# Tuning a Two-Helix Minibinder Against a ComF Family Protein

## The starting design and how it sits

Our target is a ComF family protein from a Planctomycetales bacterium, and the sequence shown may be a single domain of it. The binder is a small protein that meets it mainly through two helices.

Target sequence: MKWRIQRVMPFGLYRDRLKQVVLQMKHAAQEPLSLAMGRLFAEVLADRWADDAPPDFVVPIPSHWSRRWSRGTNPAMLLAESIARVRRWNLAERILLANRRTMKQGTLTPTERRRNVLRAFRVSESYDIKDARVLVVDDVMTTGATANEAARVLRRAGASHVSVAVLARATGDA

Starting design: MEKKENMKSLKKLLKRSQKGYEKFEENAEENEDEDSEKFKEYRKISDEIEEEDLEKLKELFKDQ

Predicted starting complex, target first:
């Protein structure tokens, strides 16, 4: 896998209390918790970003619509919103979009299925991100495959720098 | 003692979050404009966290 992420900045490890908090953030009743964790994360990012140019856009990893049972809370979006507010960075919640994978996977060849997994995201044509520095935000990272796919499409659309802020870093066993 | 105080700050936030949710659940038949007002209330809850509580929350996750 070609790595397209310039920097990964975790808030903490996905275990113990932070794991419990992340699980709570999956519930719509706890969207204020997600916003509060974003405030905490923003302060950590201030220290780690002190010597770097600020991002032009803060962009959440989109949630899949197929989780309609959960009524659409997206912890990554709430984290991104709080980070952008606290840092006074620009939130662009719709730059990165999830591709739809409904019935078409059943008709794909093995090669097309591999490409389809690698094409989880697209960049909205409503934005011009050429030469942009982008901060991607997610709640949990394991192998980094999801974040790296986001970075891949952002870089192909012209972003010059992609960093990732992740609330909880997990091992592959998570 | 510090860990217990730090957990109190988290529990306080969780209680406020649940109370905000119940406010809108009590009015569940209100329309789609309710989602916008709900998010504004949730942001207010987050923004009104006092600095002392925020520091206790940071300390809670320091070893994570």
């Amino acid at each position: 896998m070609k790595w397209r992420i310039q920097r990964v900045m975790p808030f903490g490890l996905y275990r113990d209390r932070l794991k419990q908090v992340v699980l709570q953030m999956k519930h719509a009743a706890q969207e204020p918790l997600s916003l509060a964790m974003g405030r905490l994360f923003a302060e950590v990012l201030a220290d780690r970003w002190a010597d770097d140019a600020p991002p032009d856009f803060v962009v959440p990893i989109p949630s899949h619509w197929s989780r309609r049972w959960s009524r659409g809370t997206n912890p990554a979006m709430l984290l991104a919103e709080s980070i952008a507010r606290v840092r006074r960075w620009n939130l662009a919640e719709r730059i990165l979009l999830a591709n739809r994978r409904t019935m078409k996977q059943g008709t794909l060849t093995p090669t097309e299925r591999r490409r389809n997994v690698l094409r989880a995201f697209r960049v909205s044509e409503s934005y011009d991100i050429k030469d942009a520095r982008v901060l991607v935000v997610d709640d949990v990272m394991t192998t980094g495959a999801t974040a790296n796919e986001a970075a891949r499409v952002l870089r192909r659309a012209g972003a010059s720098h992609v960093s990732v802020a992740v609330l909880a870093r997990a091992t592959g066993d998570a | 003692m510090e860990k217990k105080e730090n957990m109190k700050s988290l529990k306080k936030l969780l209680k406020r979050s649940q109370k905000g949710y119940e406010k809108f659940e009590e009015n569940a038949e209100e329309n789609e404009d309710e989602d916008s007002e709900k998010f504004k209330e949730y942001r207010k809850i987050s923004d009104e966290i006092e600095e002392e509580d925020l520091e206790k929350l940071k300390e809670l996750f320091k070893d994570q």

Keep one caution in mind throughout: the structures were predicted by computer, and so were the binding outcomes, which were estimated from those predicted interfaces and never tested in a laboratory.

In the starting model, the binder's helix 1 lay along the target with M7 on R17, L10 on V21, and L13 and L14 on L33. Further along, S17 hydrogen-bonded to Q30 and Y21 rested on A29. Helix 2 covered the neighboring ground. Its F39 touched L35, L78 and E81, its L54 and L57 sat on L40, and near its end F61 nestled among F11, R17, L18, V21, M37 and L40. Charged pairs framed the greasy middle: binder R43 with target E81, D47 with R85, and K58 with E43.

So this target offers a nonpolar patch with charges around it. For each mutation, ask what the old side chain was doing and whether the new one could do it too.

## Trial 1: S46R/Q64I

The first trial changed two binder residues. S46, in helix 2, packed against L35, and its side chain hydrogen-bonded to the backbone of A36, while its own backbone hydrogen-bonded to R39. Q64, the last residue, hydrogen-bonded through its side chain to the backbone of R15 and L18, paired backbone to backbone with L13, and touched L18.

The pair was predicted to be tolerated, with binding hardly changed, so the working design stayed as it was. The binder shifted in the new model. R46 only grazed P32 and L35, while I64 settled against F11. S17 lost its contacts with Q30 and P32. The contacts do not show what balanced these losses, and the trial cannot separate the two mutations.

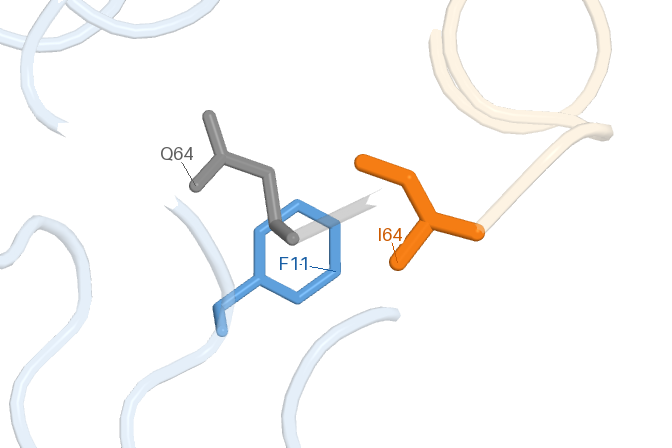
Close-up of Q64I with the old binder laid onto the new pose: old side chain gray, new one orange, and target residue F11 blue. Here and below, any dashes link polar atoms that lie close in one sampled model; some don't hold up in repeat predictions, and the text doesn't count them.

## Trial 2: Q64I

Here the same change at the binder's last residue was made alone, again on the starting design. At stake were Q64's hydrogen bonds to the target's R15, L18 and L13, and its contact with L18.

By the model, this variant is less likely to bind, and Q64 was kept. The prediction did not settle on a dependable placement, so there are no new contacts to read. A likely factor is that isoleucine's nonpolar side chain cannot replace the hydrogen bonds made by glutamine's.

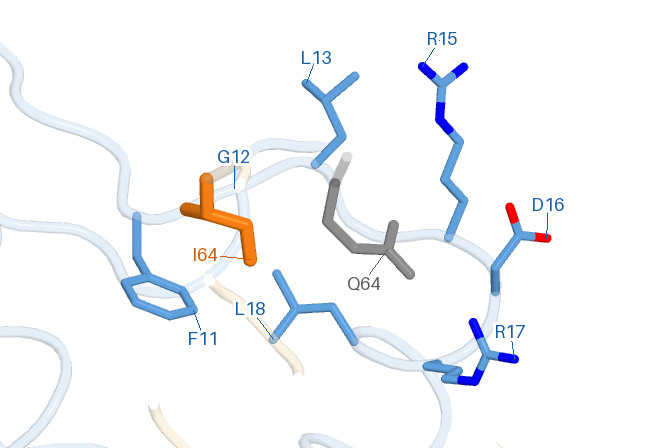
Close-up of Q64I, the variant laid onto the earlier design's pose, with target residues F11, R15, R17 and L18 among those drawn.

## Trial 3: L54V

L54 lies in the binder's helix 2, where it packed on the target's L40. Valine is also nonpolar, but smaller.

Predicted binding was weaker, and leucine stayed. Yet V54 still touched L40 and reached R39 as well. Elsewhere, L14 gained a backbone hydrogen bond to Q30, S17 lost its own bond to that residue, and F39 let go of L35 and L78. This mixture of gains and losses does not explain the drop.

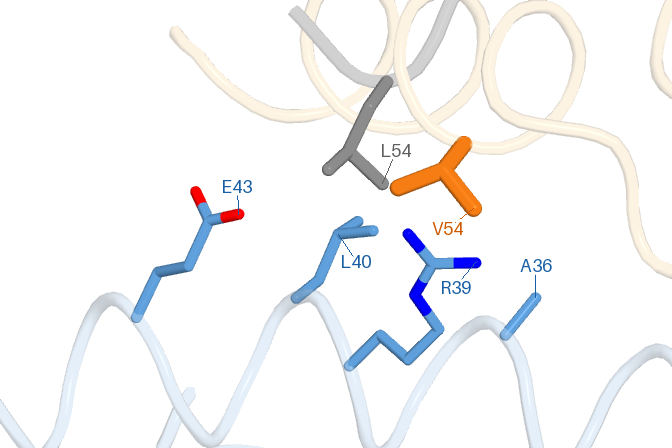
Close-up of L54V with target residues A36, R39, L40 and E43.

## Trial 4: F61Y/Q64Y

This trial put tyrosine at two places near the binder's end. F61 was the residue surrounded by F11, R17, L18, V21, M37 and L40. Q64 held its hydrogen bonds to the target's L13, R15 and L18.

The double mutation is predicted to be severely damaging, so neither change was carried forward. No trustworthy arrangement emerged for either tyrosine. One possible reason is that tyrosine brings a polar hydroxyl into F61's mostly nonpolar surroundings, though nothing here tells us which mutation did the harm.

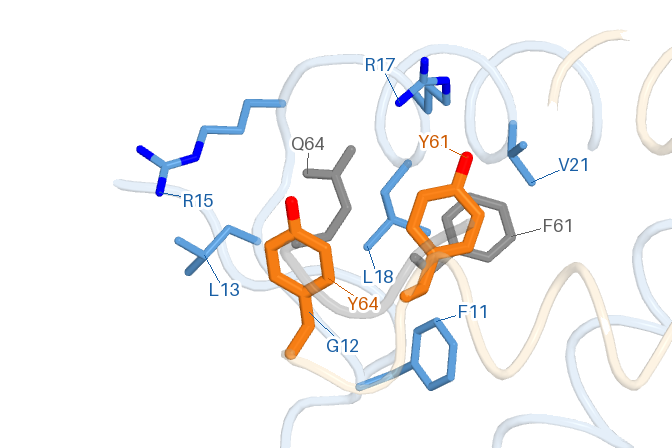
Close-up of F61Y and Q64Y, the variant laid onto the earlier design's pose, with target residues F11, R15, R17, L18 and V21 among those drawn.

## Trial 5: R43V

R43, in helix 2, formed a salt bridge with the target's E81. It also packed against R85, a residue of the same charge. Valine would remove both the attraction and the repulsion.

The mutation is expected to hurt binding badly, and the working design kept its arginine. The model gave no reliable position for V43. The simplest inference is that an uncharged side chain cannot form the salt bridge with E81, and that this outweighed any relief near R85.

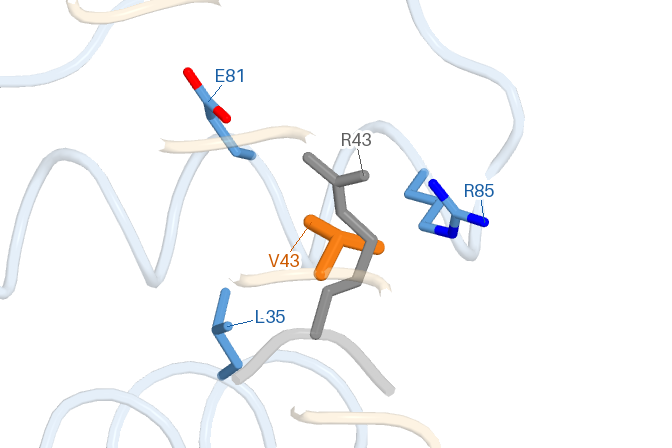
Close-up of R43V with target residues L35, E81 and R85.

## Trial 6: L14F/K58H

L14, in helix 1, packed on the target's L33. K58, in helix 2, touched L40 and made a salt bridge with E43. The trial gave the first position a bulkier aromatic ring and the second a histidine.

Together they made the binder less likely to bind, by the model, and both were dropped. Neither new side chain could be placed with confidence. Histidine is largely uncharged at neutral pH, so a weakened pairing with E43 may have contributed, but the phenylalanine could equally be to blame.

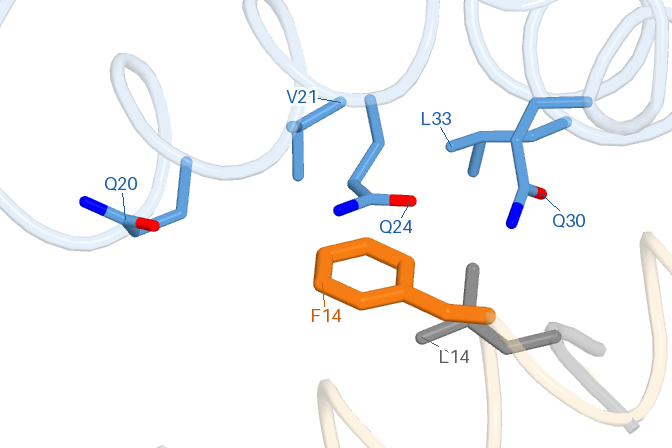
Close-up of L14F with target residues Q20, V21, Q24, Q30 and L33.

## Trial 7: F61I

Back to F61, this time alone. Its ring touched F11, R17, L18, V21, M37 and L40. Isoleucine keeps the nonpolar character but gives up the aromatic ring.

The change is predicted to be damaging, and phenylalanine remained. Once more the model offered no dependable pose. Isoleucine is smaller and has no ring, so it probably fills this broad nonpolar site less well.

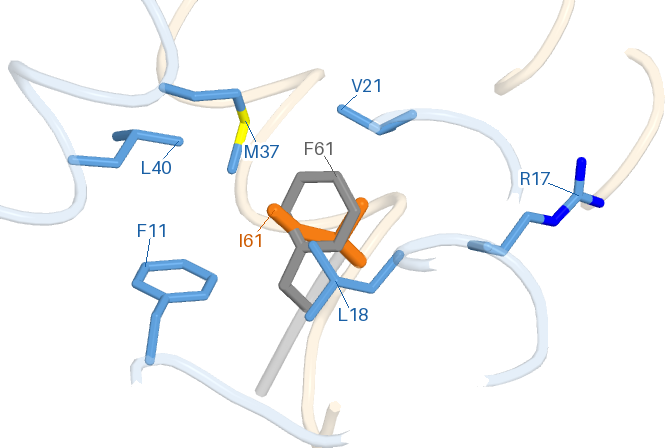
Close-up of F61I with target residues F11, R17, L18, V21, M37 and L40.

## Trial 8: D47N

D47, in helix 2, formed a salt bridge with the target's R85. Asparagine is close in size but carries no charge.

Predicted binding was essentially level with before, so the mutation was not adopted. The pose shifted, and N47 now hydrogen-bonded to E31 and packed on E31 and L35. L14 gained contacts with Q24 and Q30, while L10 lost V21, S17 lost its hydrogen bond to Q30, and F39 lost L35. The new bond to E31 may have made up for the lost salt bridge.

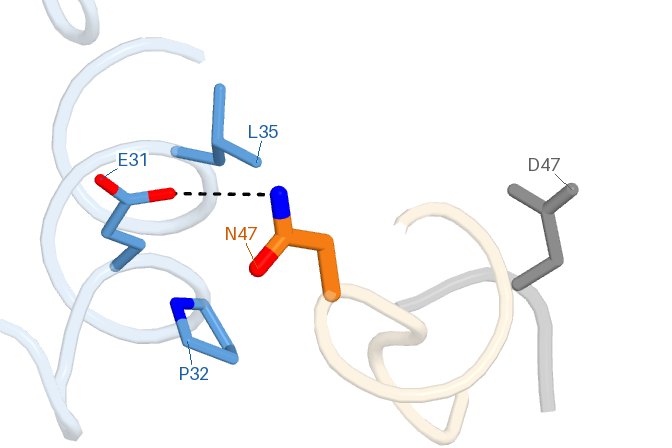
Close-up of D47N with the old binder laid onto the new pose and target residues E31, P32 and L35.

## Trial 9: L54M

Position 54 returned with methionine, which is nonpolar and roughly as large as leucine. The working design still had L54 packed on the target's L40.

Predicted binding was far weaker, and L54 stayed. No convincing pose was found for the variant. Size and polarity barely changed, so they offer no ready explanation, and there are no reliable contacts to supply one.

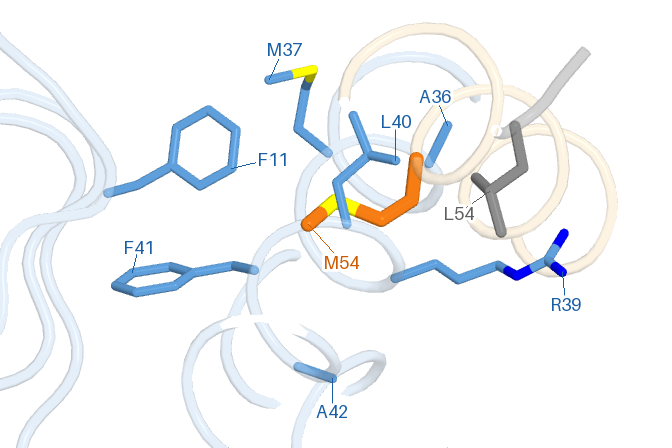
Close-up of L54M, the variant laid onto the earlier design's pose, with target residues A36, M37, R39 and L40 among those drawn.

## Trial 10: E50A

E50 sat in helix 2 without any steady contact to the target. Alanine swaps its long, negatively charged side chain for a small nonpolar one.

The mutation is predicted to be strongly advantageous, and E50A became part of the working design. The binder shifted, and A50 packed on P32, L35 and A36. L14 picked up Q24 and Q30, including a backbone hydrogen bond to Q30. In exchange, L13 lost L33, S17 lost its bond to Q30, and F39 lost L35. A likely reason for the gain is that a small nonpolar residue suits this nonpolar surface better than a charged one.

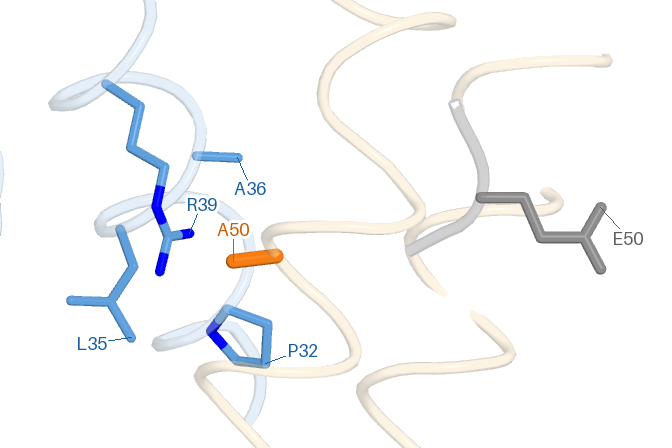
Close-up of E50A with the old binder laid onto the new pose and target residues P32, L35, A36 and R39.

## Trial 11: L14M

In the working design, now carrying E50A, L14 packed on the target's Q24 and Q30 and made a backbone hydrogen bond to Q30. Methionine was tried in its place.

The model saw next to no difference, and leucine was retained. M14 kept those contacts and added V21 and L33. M7 gained R17, while F61 lost L40. Both residues are nonpolar and similar in size, which fits so small an effect.

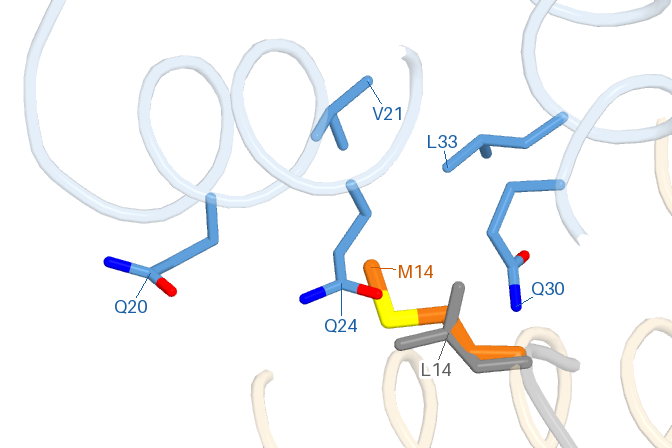
Close-up of L14M with target residues Q20, V21, Q24, Q30 and L33.

## Trial 12: N6D

N6, near the start of helix 1, came only fleetingly near the target's R17. Aspartate adds a negative charge opposite that positive one.

This mutation is predicted to be tolerated, with no real gain, and it was not carried forward. D6 did pack on R17 and form a salt bridge with it, as opposite charges would suggest. Why that brought no benefit is not evident from the contacts.

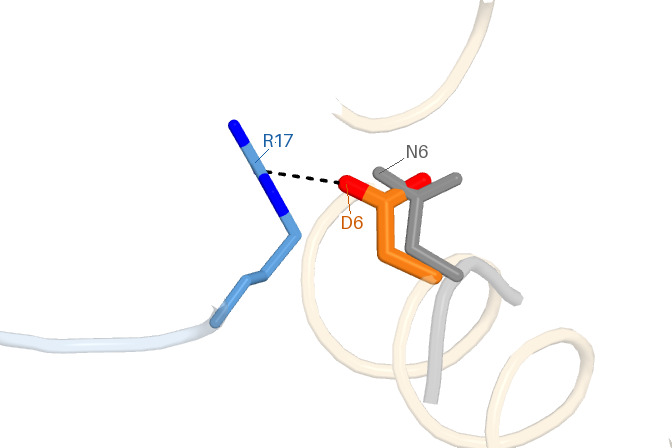
Close-up of N6D with target residue R17.

## Trial 13: Y42D/A50Q

Y42, in helix 2, lightly brushed A28, A29, E31 and P32. A50, the alanine from trial 10, packed on P32, L35 and A36. This trial replaced them with aspartate and glutamine.

The pair is expected to hurt binding severely, and the working design kept Y42 and A50. Neither replacement had a dependable position. Both are more polar than the residues they replaced, which probably suits the nonpolar parts of this surface poorly, but their separate effects are unknown.

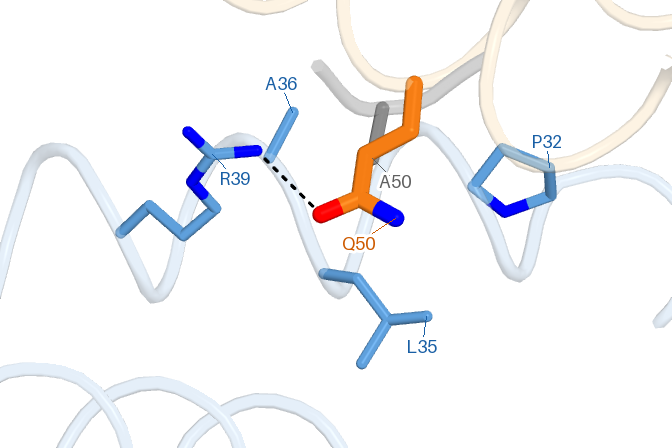
Close-up of A50Q with target residues P32, L35, A36 and R39.

## Trial 14: D53M/Q64I

D53, in helix 2, had no lasting contact with the target. Q64 was by now in a different situation from the one in trial 2: in the working design it simply packed on F11. The trial put methionine at 53 and brought isoleucine back at 64.

With both in place, the binder is more likely to bind, by the model. D53M and Q64I joined E50A in the working design. M53 packed on P32 and L33, and I64 stayed against F11. L14 gained L33, and S17 hydrogen-bonded to Q30 and to the backbone of A29, though L60 lost a backbone bond to R17. Trading a charge for a nonpolar side chain beside P32 and L33 plausibly helped, but the trial does not divide the credit.

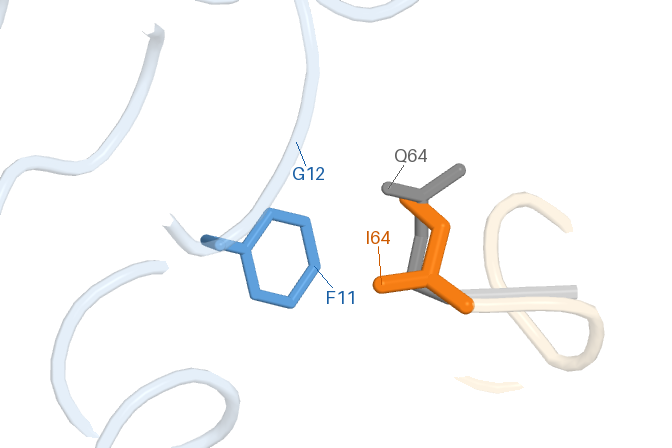
Close-up of Q64I with target residues F11 and G12.

## Trial 15: L14Q/I49L

L14 now packed on Q24, Q30 and L33 and kept its backbone hydrogen bond to Q30. I49, in helix 2, packed on P32. The mutations offered a polar side chain at 14 and a close relative at 49.

Predicted binding stayed about where it was, and neither mutation was adopted. Q14 hydrogen-bonded to Q24 and Q30 and kept the backbone bond, but no longer touched L33. L49 still rested on P32, while S17 lost its bond to Q30. Glutamine's new polar contacts may have offset the nonpolar one it gave up.

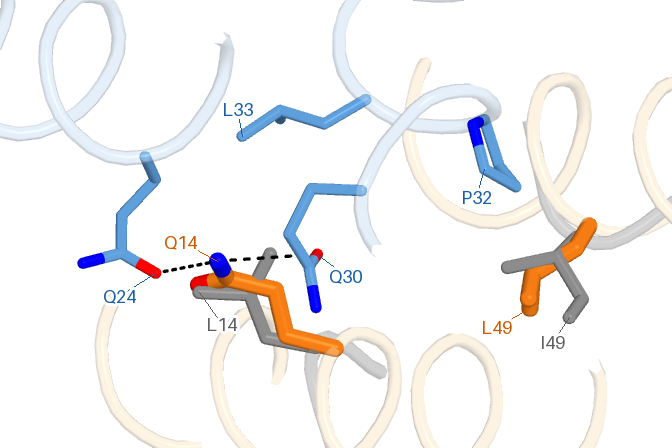
Close-up of L14Q and I49L with target residues Q24, Q30, P32 and L33.

## Trial 16: Q18Y/A50M

Q18, in helix 1, barely met A29 and Q30. A50 still packed on P32, L35 and A36. The replacements were tyrosine and methionine, both larger.

The model rated the double mutant on a par with the working design, which was left unchanged. Y18 packed on A29, and M50 kept A50's contacts while adding R39. F24 and F39 reached W69, and L54 reached A36, but S17 lost Q30 and R43 lost its salt bridge with E81. Gains and losses may simply have canceled out.

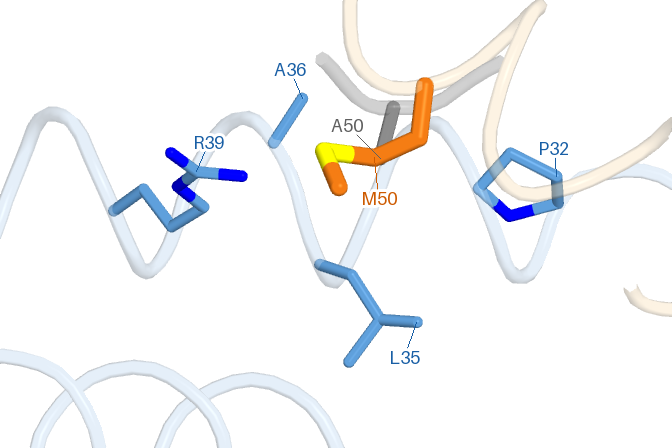
Close-up of A50M with target residues P32, L35, A36 and R39.

## The design that came out ahead

The best design overall was the one from trial 14, carrying E50A, D53M and Q64I. Its predicted binding is far stronger than that of the starting design.

Final design: MEKKENMKSLKKLLKRSQKGYEKFEENAEENEDEDSEKFKEYRKISDEIAEEMLEKLKELFKDI

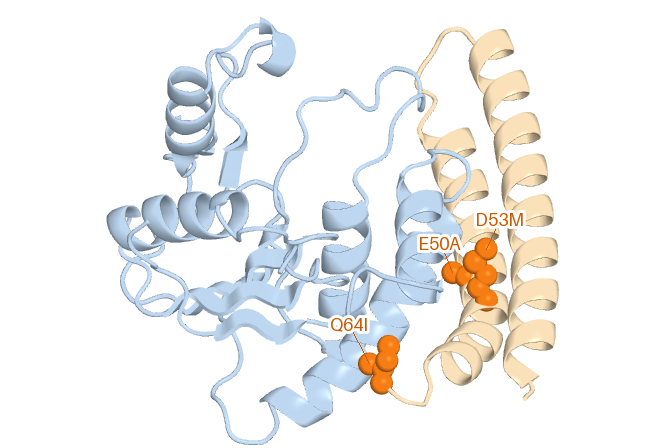
The whole final complex, with the target pale blue, the binder pale orange, and the side chains that differ from the start shown as orange spheres.

## What this target wants from a binder

The predictions favor a nonpolar strip on helix 2 facing the target's P32, L33, L35 and A36. Position 50 is the clearest case. Alanine in place of glutamate brought a large predicted gain, methionine was tolerated alongside Q18Y, and glutamine appeared only in a pair that fared badly. Methionine at 53 looks favorable too, though it arrived together with Q64I.

Position 61 calls for phenylalanine, which sits among F11, L18, V21, M37 and L40. Isoleucine alone was predicted to be worse, and tyrosine was part of a very damaging pair. At 54, facing L40, keep leucine: valine and methionine both lost ground, for reasons the contacts leave open.

Position 43 favors a positive charge near E81, since valine there was predicted to be very harmful. The salt bridge itself may not be the whole story, because it vanished in trial 16 with little predicted cost. Lysine at 58 pairs with E43 and is sensible to keep, though its only replacement was tested alongside another mutation.

Other positions are more forgiving. At 14, methionine was tolerated alone and glutamine in a pair, while phenylalanine belonged to a pair that did worse. Asparagine can stand in for aspartate at 47, and a new salt bridge from position 6 to R17 added nothing noticeable.

Position 64 depends on its surroundings. Isoleucine was predicted to hurt when glutamine was hydrogen-bonding to the target, yet it belonged to a favorable pair once glutamine only packed on F11. The predictions therefore favor nonpolar side chains over the P32 to A36 surface, an intact F61 and L54, and a positive charge near E81. They advise against placing charged or strongly polar groups on the greasy patch, and against assuming that every added contact will improve binding.